Side-chain chemistry at the surface of a SagB-type dehydrogenase domain

How can a binder cover a greasy patch without stranding the charges around it? That was the problem posed by this site on a SagB-type dehydrogenase domain-containing protein from Acetobacteraceae, where a helix mixed nonpolar and acidic residues beside a loop bearing basic ones. The binder was an 84-residue miniprotein. All structures and outcomes here were computed, and no affinity was measured.

Target sequence: MADLSTDSLGRLLGALASRPGVLPKYRYASAGTLYPVQAYLSLPAPGVPGLPPGCHYHDPEAHALAPVSDHPAGDVPLLLLIAQMAAIEPVYGALSEDFCMLEAGYMTAALEDAAAEAGLALEDAGDPAGWDRPGLTTALALDATHAPLLALRISAR

Starting binder: LVKAFFNSSSFKQALFKIVKEAARQFRRENGDFDDDDDEAIEMMLKNAADAAEKAKKKKGKDDDSVDELLALILLFFLFFRRRR

Modelled complex:
């Protein structure tokens, strides 16, 4: 935790920030350009300088963290990729979950490059679809339309 | 596509890993993805197809599940291009 900072986390999450334009431009591909996969940052106590413990939503257009709760989703710093299925299922039906997982792969490739530049490492932290769903729902303010896809542990290199 | 055949954690892991590796290769060669660049889209698709073929060789000749992974990756990019 001591080597994590608002600056290094901001550089990491910059991989997911959209660029301005007529339509938002992303650094990764998404089926139908729907971009249903959202990123949440979970920080255990005591947080990092300038960013309290708990869960935060990353707004890609603003490139900003918005606090969601003061309840960490785990005991280590985590980046959680979570699909908003309501954004994709009406268009792609049965393909939607697979397309979200492919999108998460593209996101993670971009995140790994940004992590290396920021002095951070990302490691697979397990499958959050199998975690305690009520706990995740409370920590991340999820509803039934959200599907957790991937958890990545963030650490200093 | 026979999703029920491999609609499991291991199938989703394979999708994730293949596409992540293809994207890593693309980014090393080309930098950031630009979704307005038709050449970038074609190159990303080529890298994903190459990664799927590489994974097919690792899993053996009789593993039809990799053909289904390849088809799903190609559909992903077809639908990406269609919206443009």
């Amino acid at each position: 935790m001591a080597d994590l900072s608002t600056d290094s986390l901001g550089r990491l999450l910059g991989a997911l920030a959209s660029r301005p334009g007529v339509l938002p431009k992303y650094r990764y591909a998404s089926a139908g350009t729907l971009y249903p996969v959202q990123a949440y940052l979970s920080l255990p106590a005591p947080g990092v300088p300038g960013l309290p413990p708990g869960c935060h939503y990353h707004d890609p257009e603003a490139h900003a963290l918005a606090p969601v709760s003061d309840h960490p989703a785990g005991d280590v710093p985590l980046l959680l990729l979570i699909a908003q299925m309501a954004a994709i299922e009406p268009v792609y039906g049965a393909l939607s979950e697979d397309f979200c997982m492919l999108e998460a792969g593209y996101m993670t490739a971009a995140l790994e490059d940004a992590a290396a530049e920021a002095g951070l490492a990302l490691e697979d932290a397990g499958d959050p679809a199998g975690w305690d769903r009520p706990g995740l729902t409370t920590a991340l303010a999820l509803d039934a339309t959200h599907a957790p896809l991937l958890a990545l542990r963030i650490s200093a290199r | 596509l026979v999703k029920a055949f491999f609609n499991s954690s291991s199938f989703k892991q394979a999708l994730f890993k293949i596409v992540k590796e293809a994207a890593r290769q693309f980014r090393r060669e080309n930098g950031d993805f630009d979704d307005d660049d038709d050449e970038a889209i074609e190159m990303m698709l080529k890298n994903a197809a190459d990664a799927a073929e590489k994974a097919k060789k690792k899993k053996g000749k009789d593993d039809d599940s990799v053909d289904e992974l390849l088809a799903l990756i190609l559909l992903f990019f077809l639908f990406f291009r269609r919206r443009r």

Each step edited the baseline, meaning the best design up to that point, and was compared with it.

Step 1. The edit D35E lengthened an acidic residue in a binder loop, where D35 had only grazed target K25. Predicted affinity was about level with the baseline, which was kept. E35 brushed target P24, K25, T33 and Y35 without settling against any of them, so the extra reach apparently added little.

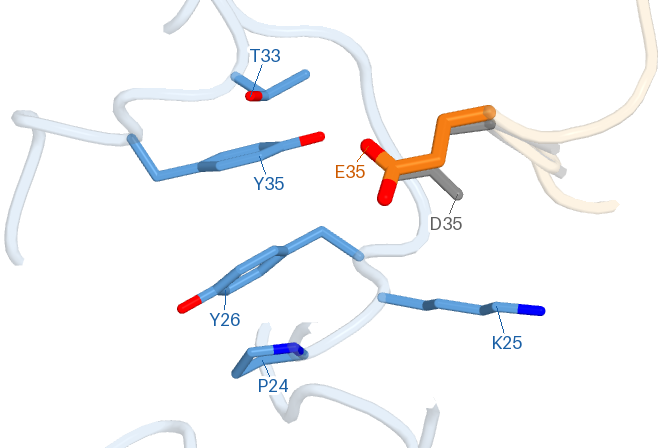
D35E near target P24, K25, Y26, T33 and Y35, with the old side chain gray, the new one orange and target residues blue. Only one of the repeated predictions is pictured each time, with dashes for its possible hydrogen bonds; only those that persist from model to model count as bonds in the text.

Step 2. F16Y and V19A were made together in binder helix 2. F16 had lain against target M101, A104, G105, T108 and L150, and V19 against target L102 and Y106. Introducing the pair raised predicted affinity greatly, and it became the baseline. Y16 kept the ring's contacts and added a hydrogen bond to target D124, while A19 also reached target G105. Glycine leaves room for a close approach, which a small alanine may have exploited, but neither edit was tested alone.

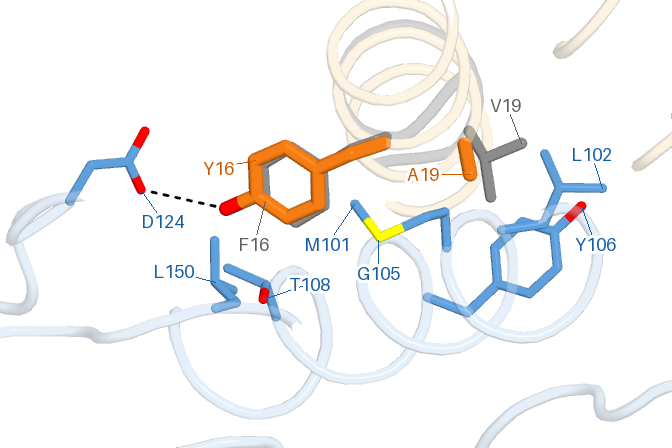
F16Y and V19A with target M101, L102, G105, Y106, T108, D124 and L150.

Step 3. Y16W enlarged the binder ring that covered the patch around target G105 and hydrogen-bonded to target D124. Predicted affinity went down, and Y16 stayed. W16 still touched D124 but lost that bond and the contact with target A104. New salt bridges elsewhere did not compensate, suggesting that the indole fitted this patch less well than a six-membered ring.

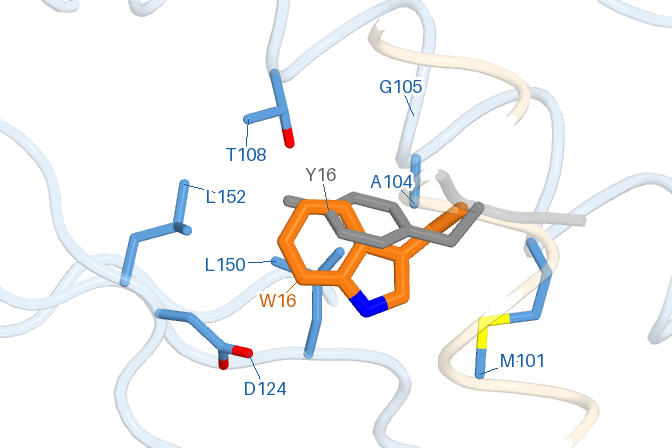
Y16W with target M101, A104, G105, T108, D124, L150 and L152.

Step 4. D36N removed a binder loop charge that had paired with target K25, and F80T replaced a helix 4 ring resting on target S30 and T33. The prediction flagged little or no change in affinity, and neither edit was kept. N36 barely reached K25, and T80 had no lasting contact. Neither the salt bridge nor the ring seemed essential, although opposing effects could have cancelled.

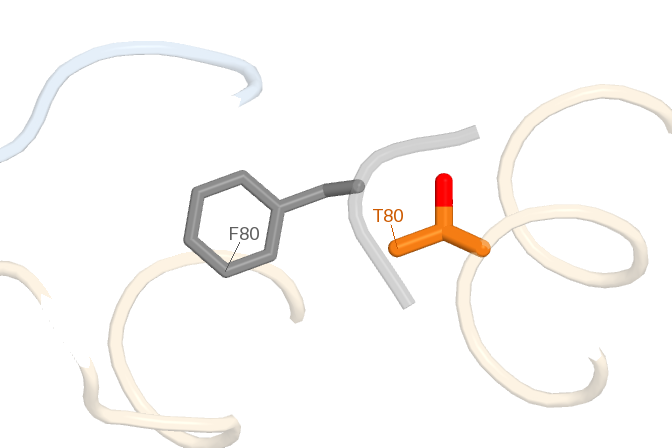
F80T, with the old binder laid onto the new pose and no target residue close enough to draw.

Step 5. The edits were K20R, A51V and F76H. Binder K20 had touched target G105 and T108, while A51, in helix 3, made no regular contact. F76, in helix 4, had sat among target A29, S30, A31, F99, L102 and Y106. Modelled affinity improved over the baseline, and all three were carried forward. R20 added a salt bridge to target D124, and V51 stayed off the interface. H76 retained most of the packing and hydrogen-bonded to target E103 and the backbone of target A31. A polar ring plausibly suited this partly polar pocket, though the credit could not be divided.

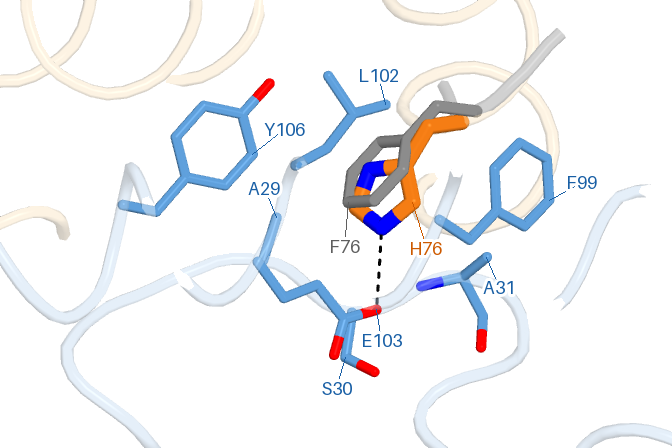
F76H with target A29, S30, A31, F99, L102, E103 and Y106.

Step 6. A19D put a carboxylate where the binder's alanine met target L102 and Y106. Introducing it lowered predicted affinity sharply, so A19 remained. D19 touched the same residues, while binder H76 lost its hydrogen bond to target E103. The likely cost was stripping water from a charge in nonpolar surroundings that offered no countercharge.

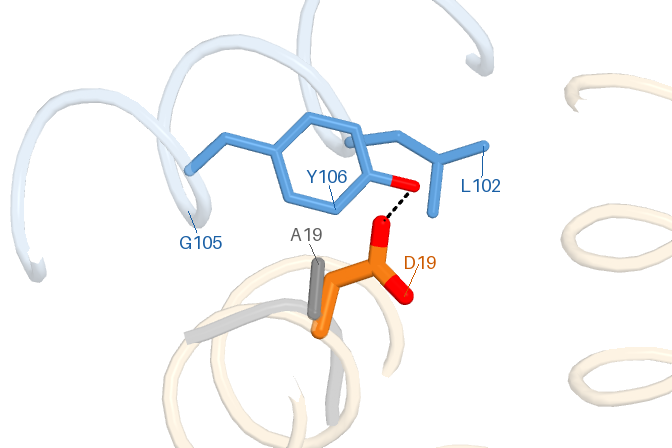
A19D with target L102, G105 and Y106.

Step 7. L1V, L15Y and D35E came together. Binder L1 had no stable contact, L15 in helix 2 lay against target D98 and L102, and D35 touched target K25. Predicted affinity fell, and the baseline stood. V1 remained uninvolved, E35 made only glancing contacts, and Y15 kept D98 but lost L102. Since D35E had been neutral earlier, the loss of leucine-to-leucine packing was the likeliest cause, though unproven.

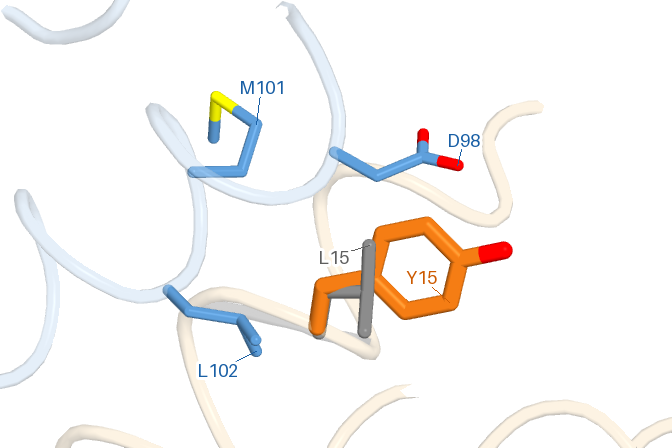
L15Y with target D98, M101 and L102.

Step 8. Y16F removed the binder hydroxyl bonded to target D124, and L72M changed a helix 4 residue touching target D98. The calculation indicated roughly unchanged affinity, and neither edit was adopted. F16 preserved the ring's packing, while M72 extended to target L95 and F99. Either the hydroxyl mattered little in this baseline or methionine offset its loss. The large predicted gain in step 2 therefore could not simply be assigned to that hydrogen bond.

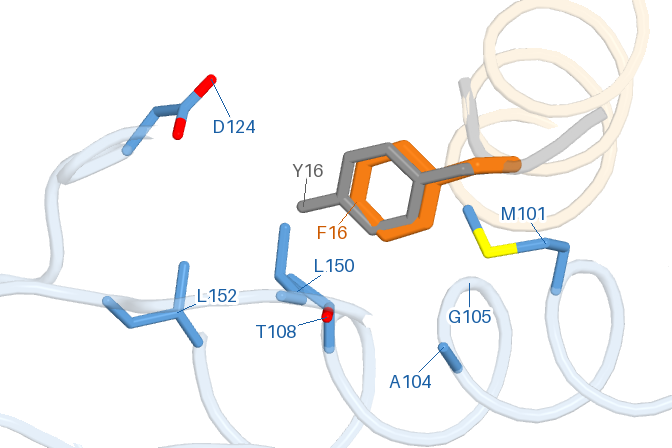
Y16F with target M101, A104, G105, T108, D124, L150 and L152.

Step 9. R27K exchanged one positive side chain for another in binder helix 2. The arginine had lain across target A109 and A110 and formed a salt bridge with target D113. Computed affinity diminished relative to the baseline, so arginine stayed. K27 kept the bridge but left both alanines, and binder D32 lost its pairing with the target's own R27. Charge alone was apparently insufficient, perhaps because arginine's broad, flat end also provided packing.

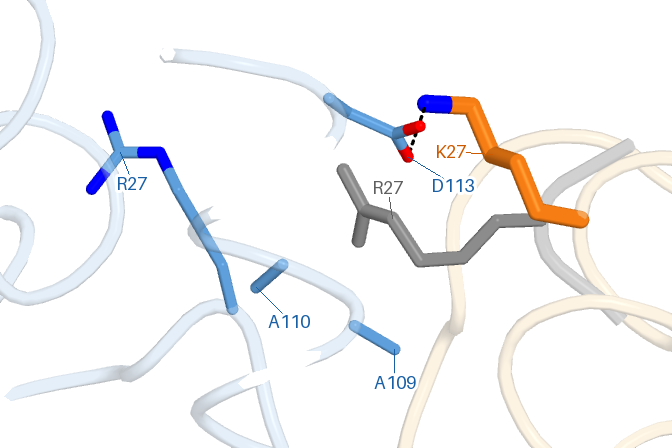
Binder R27K with target R27, A109, A110 and D113.

Step 10. F80V shrank the binder residue resting on target A29, S30 and T33. Introducing it raised predicted affinity, giving a new baseline. V80 kept A29 and S30. In the binder loop, F33 gained a backbone hydrogen bond to target R27, and D34 a salt bridge to target K25. Less bulk may have let the loops settle together. Size was probably not the whole story, since the similarly sized but polar threonine had lost contact in step 4, alongside D36N.

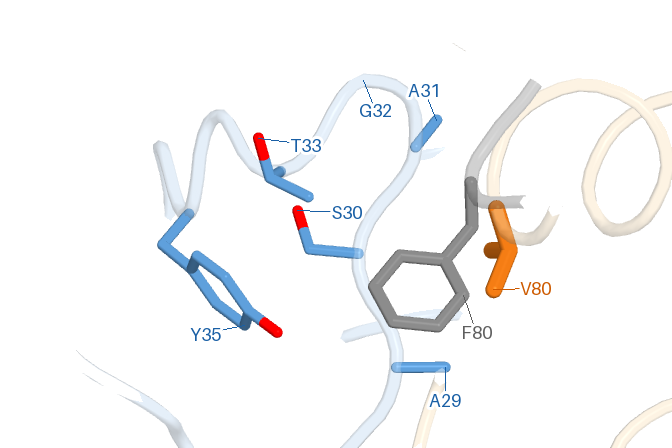
F80V with target A29, S30, A31, G32, T33 and Y35.

Step 11. R20W, I73W and F79Y each added aromatic bulk. Binder R20 had touched target G105 and T108 and paired with target D124. In helix 4, I73 had met target L102, while F79 lay against target A31, Y92 and F99 and made a backbone hydrogen bond to target G32. Predicted affinity dropped steeply, and all three were discarded. The binder shifted its pose. W20 gave up the salt bridge but reached target A109 and E112, whereas W73 and Y79 had no persistent contacts. Helix 4 may have been unable to seat the larger groups, but no single edit could be blamed.

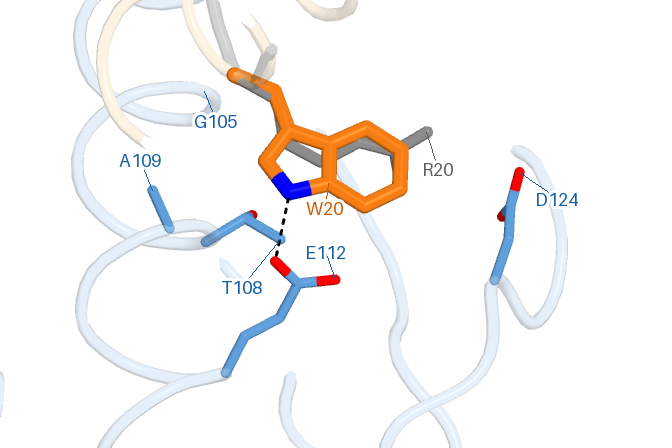
R20W with target G105, T108, A109, E112 and D124.

Step 12. S9L replaced a helix 2 serine hydrogen-bonded to target D127, and R27K again replaced the binder arginine spanning target A109, A110 and D113. The pair was flagged for a predicted loss of affinity and was set aside. L9 fell out of contact. K27 again held only D113, and binder D32 and F33 lost their bonds to target R27. The repeated pattern supported arginine here but left the cost of S9L unknown.

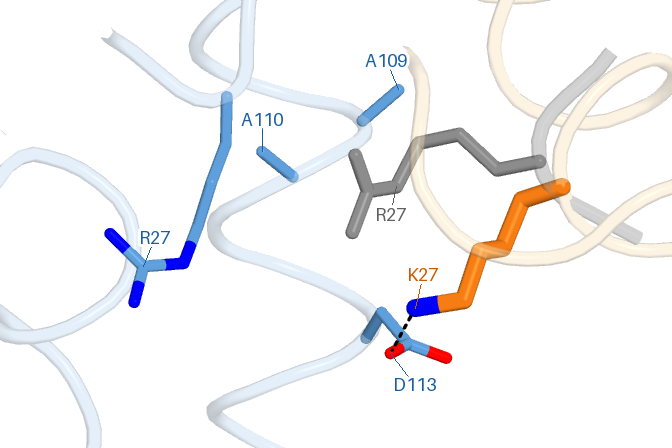
Binder R27K with target R27, A109, A110 and D113.

Step 13. M44L changed a helix 3 residue touching target Y106, and L72V shortened the helix 4 residue beside target D98. Modelled affinity improved on the baseline, and both were kept. L44 still met Y106, while V72 traded D98 for target F99. An aromatic neighbour should suit a nonpolar side chain better than a carboxylate does. However, M72 had also reached F99 in step 8 without a net gain, so that contact alone did not explain the result, and M44L may have contributed.

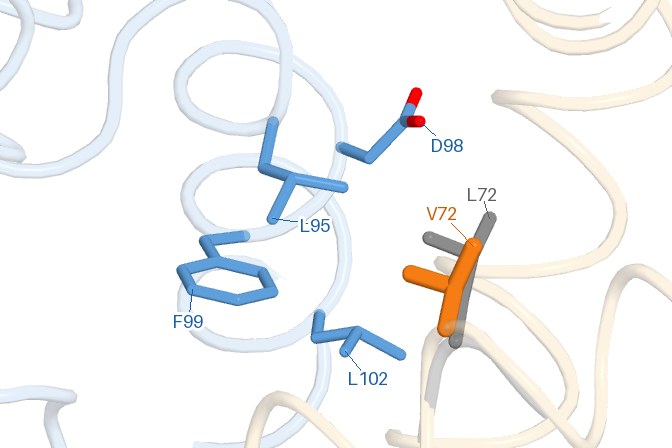
L72V with target L95, D98, F99 and L102.

Step 14. E39D in binder helix 3 and R83H in its tail altered residues with no sustained target contact. Introducing them left predicted affinity about the same, and the baseline was unchanged. D39 stayed clear and H83 only skimmed target G32 and T33, consistent with both lying outside the working interface.

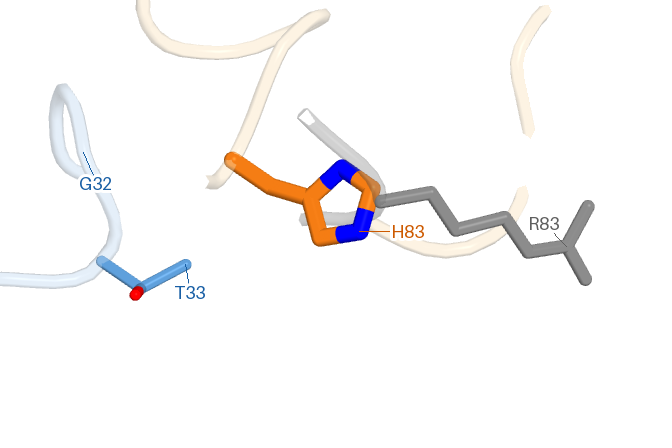
R83H near target G32 and T33, with the old binder laid onto the new pose.

Step 15. K12R, R83H and R84Q were combined. Binder K12, in helix 2, had rested on target E97 and M101, while both tail arginines were free of the target. Predicted affinity held about steady, and none was retained. R12 added a salt bridge to E97, and the tail stayed detached. Competition from water may have made the new ion pair worth little.

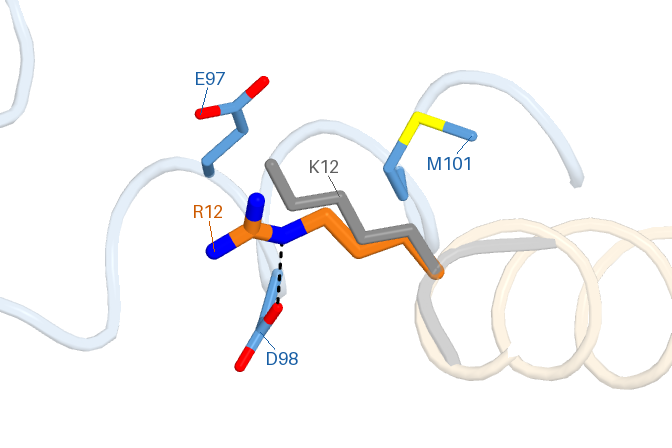
K12R with target E97, D98 and M101.

Step 16. The edits were Y16R, R24T and F33W. Binder Y16 had covered its patch and hydrogen-bonded to target T108 and D124, and R24 had paired with target E112. F33 had touched target Y28 and A29 and bonded to the backbone of target R27. The prediction signalled a loss of affinity, and the baseline stood. R16 paired with D124 in place of binder R20 but left target A104, G105 and T108. T24 hardly reached E112, while W33 kept the loop contacts. Lost ring packing was a plausible cause, though the other edits were not separated from it.

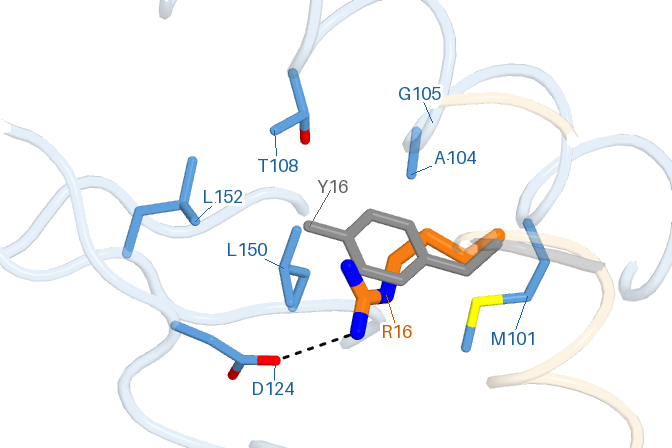
Y16R with target M101, A104, G105, T108, D124, L150 and L152.

The best design came from step 13. It carried F16Y, V19A, K20R, M44L, A51V, L72V, F76H and F80V, had a confidently modelled interface, and was predicted to bind far better than the start.

Final binder: LVKAFFNSSSFKQALYKIAREAARQFRRENGDFDDDDDEAIEMLLKNAADVAEKAKKKKGKDDDSVDELLAVILLHFLFVRRRR

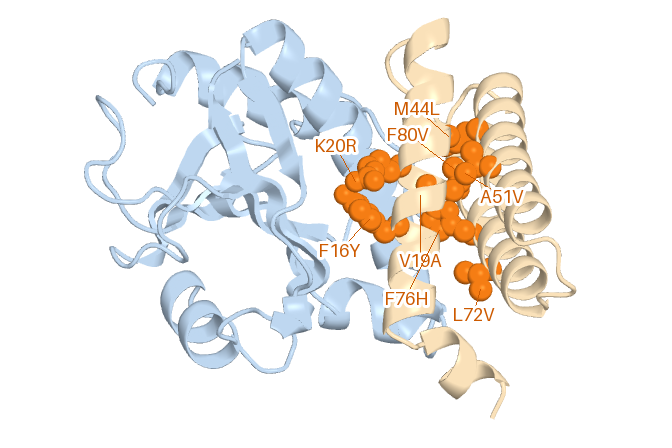
The final complex, with the target pale blue, the binder pale orange and side chains that differ from the start as orange spheres.

The predictions favored close packing by binder helices 2 and 4 along the target helix. In helix 2, that meant leucine at 15 against target L102, tyrosine or possibly phenylalanine at 16 over target G105, and a small nonpolar residue at 19. Arginine at binder 27 both packed and paired with target D113, while binder R20 and R24 met target D124 and E112.

In helix 4, the favored design placed histidine at 76 near target E103, phenylalanine at 79 against target Y92 and F99, and compact nonpolar residues at 72, 73 and 80. Binder L44 touched target Y106, and the binder's acidic loop faced target K25 and R27. Several of these choices were supported only in combination.

Among single edits to the binder, the predictions argued against aspartate at 19, tryptophan at 16 and lysine at 27. With less certainty, they disfavored tyrosine at 15, arginine at 16 and added bulk at 20, 73 and 79 together.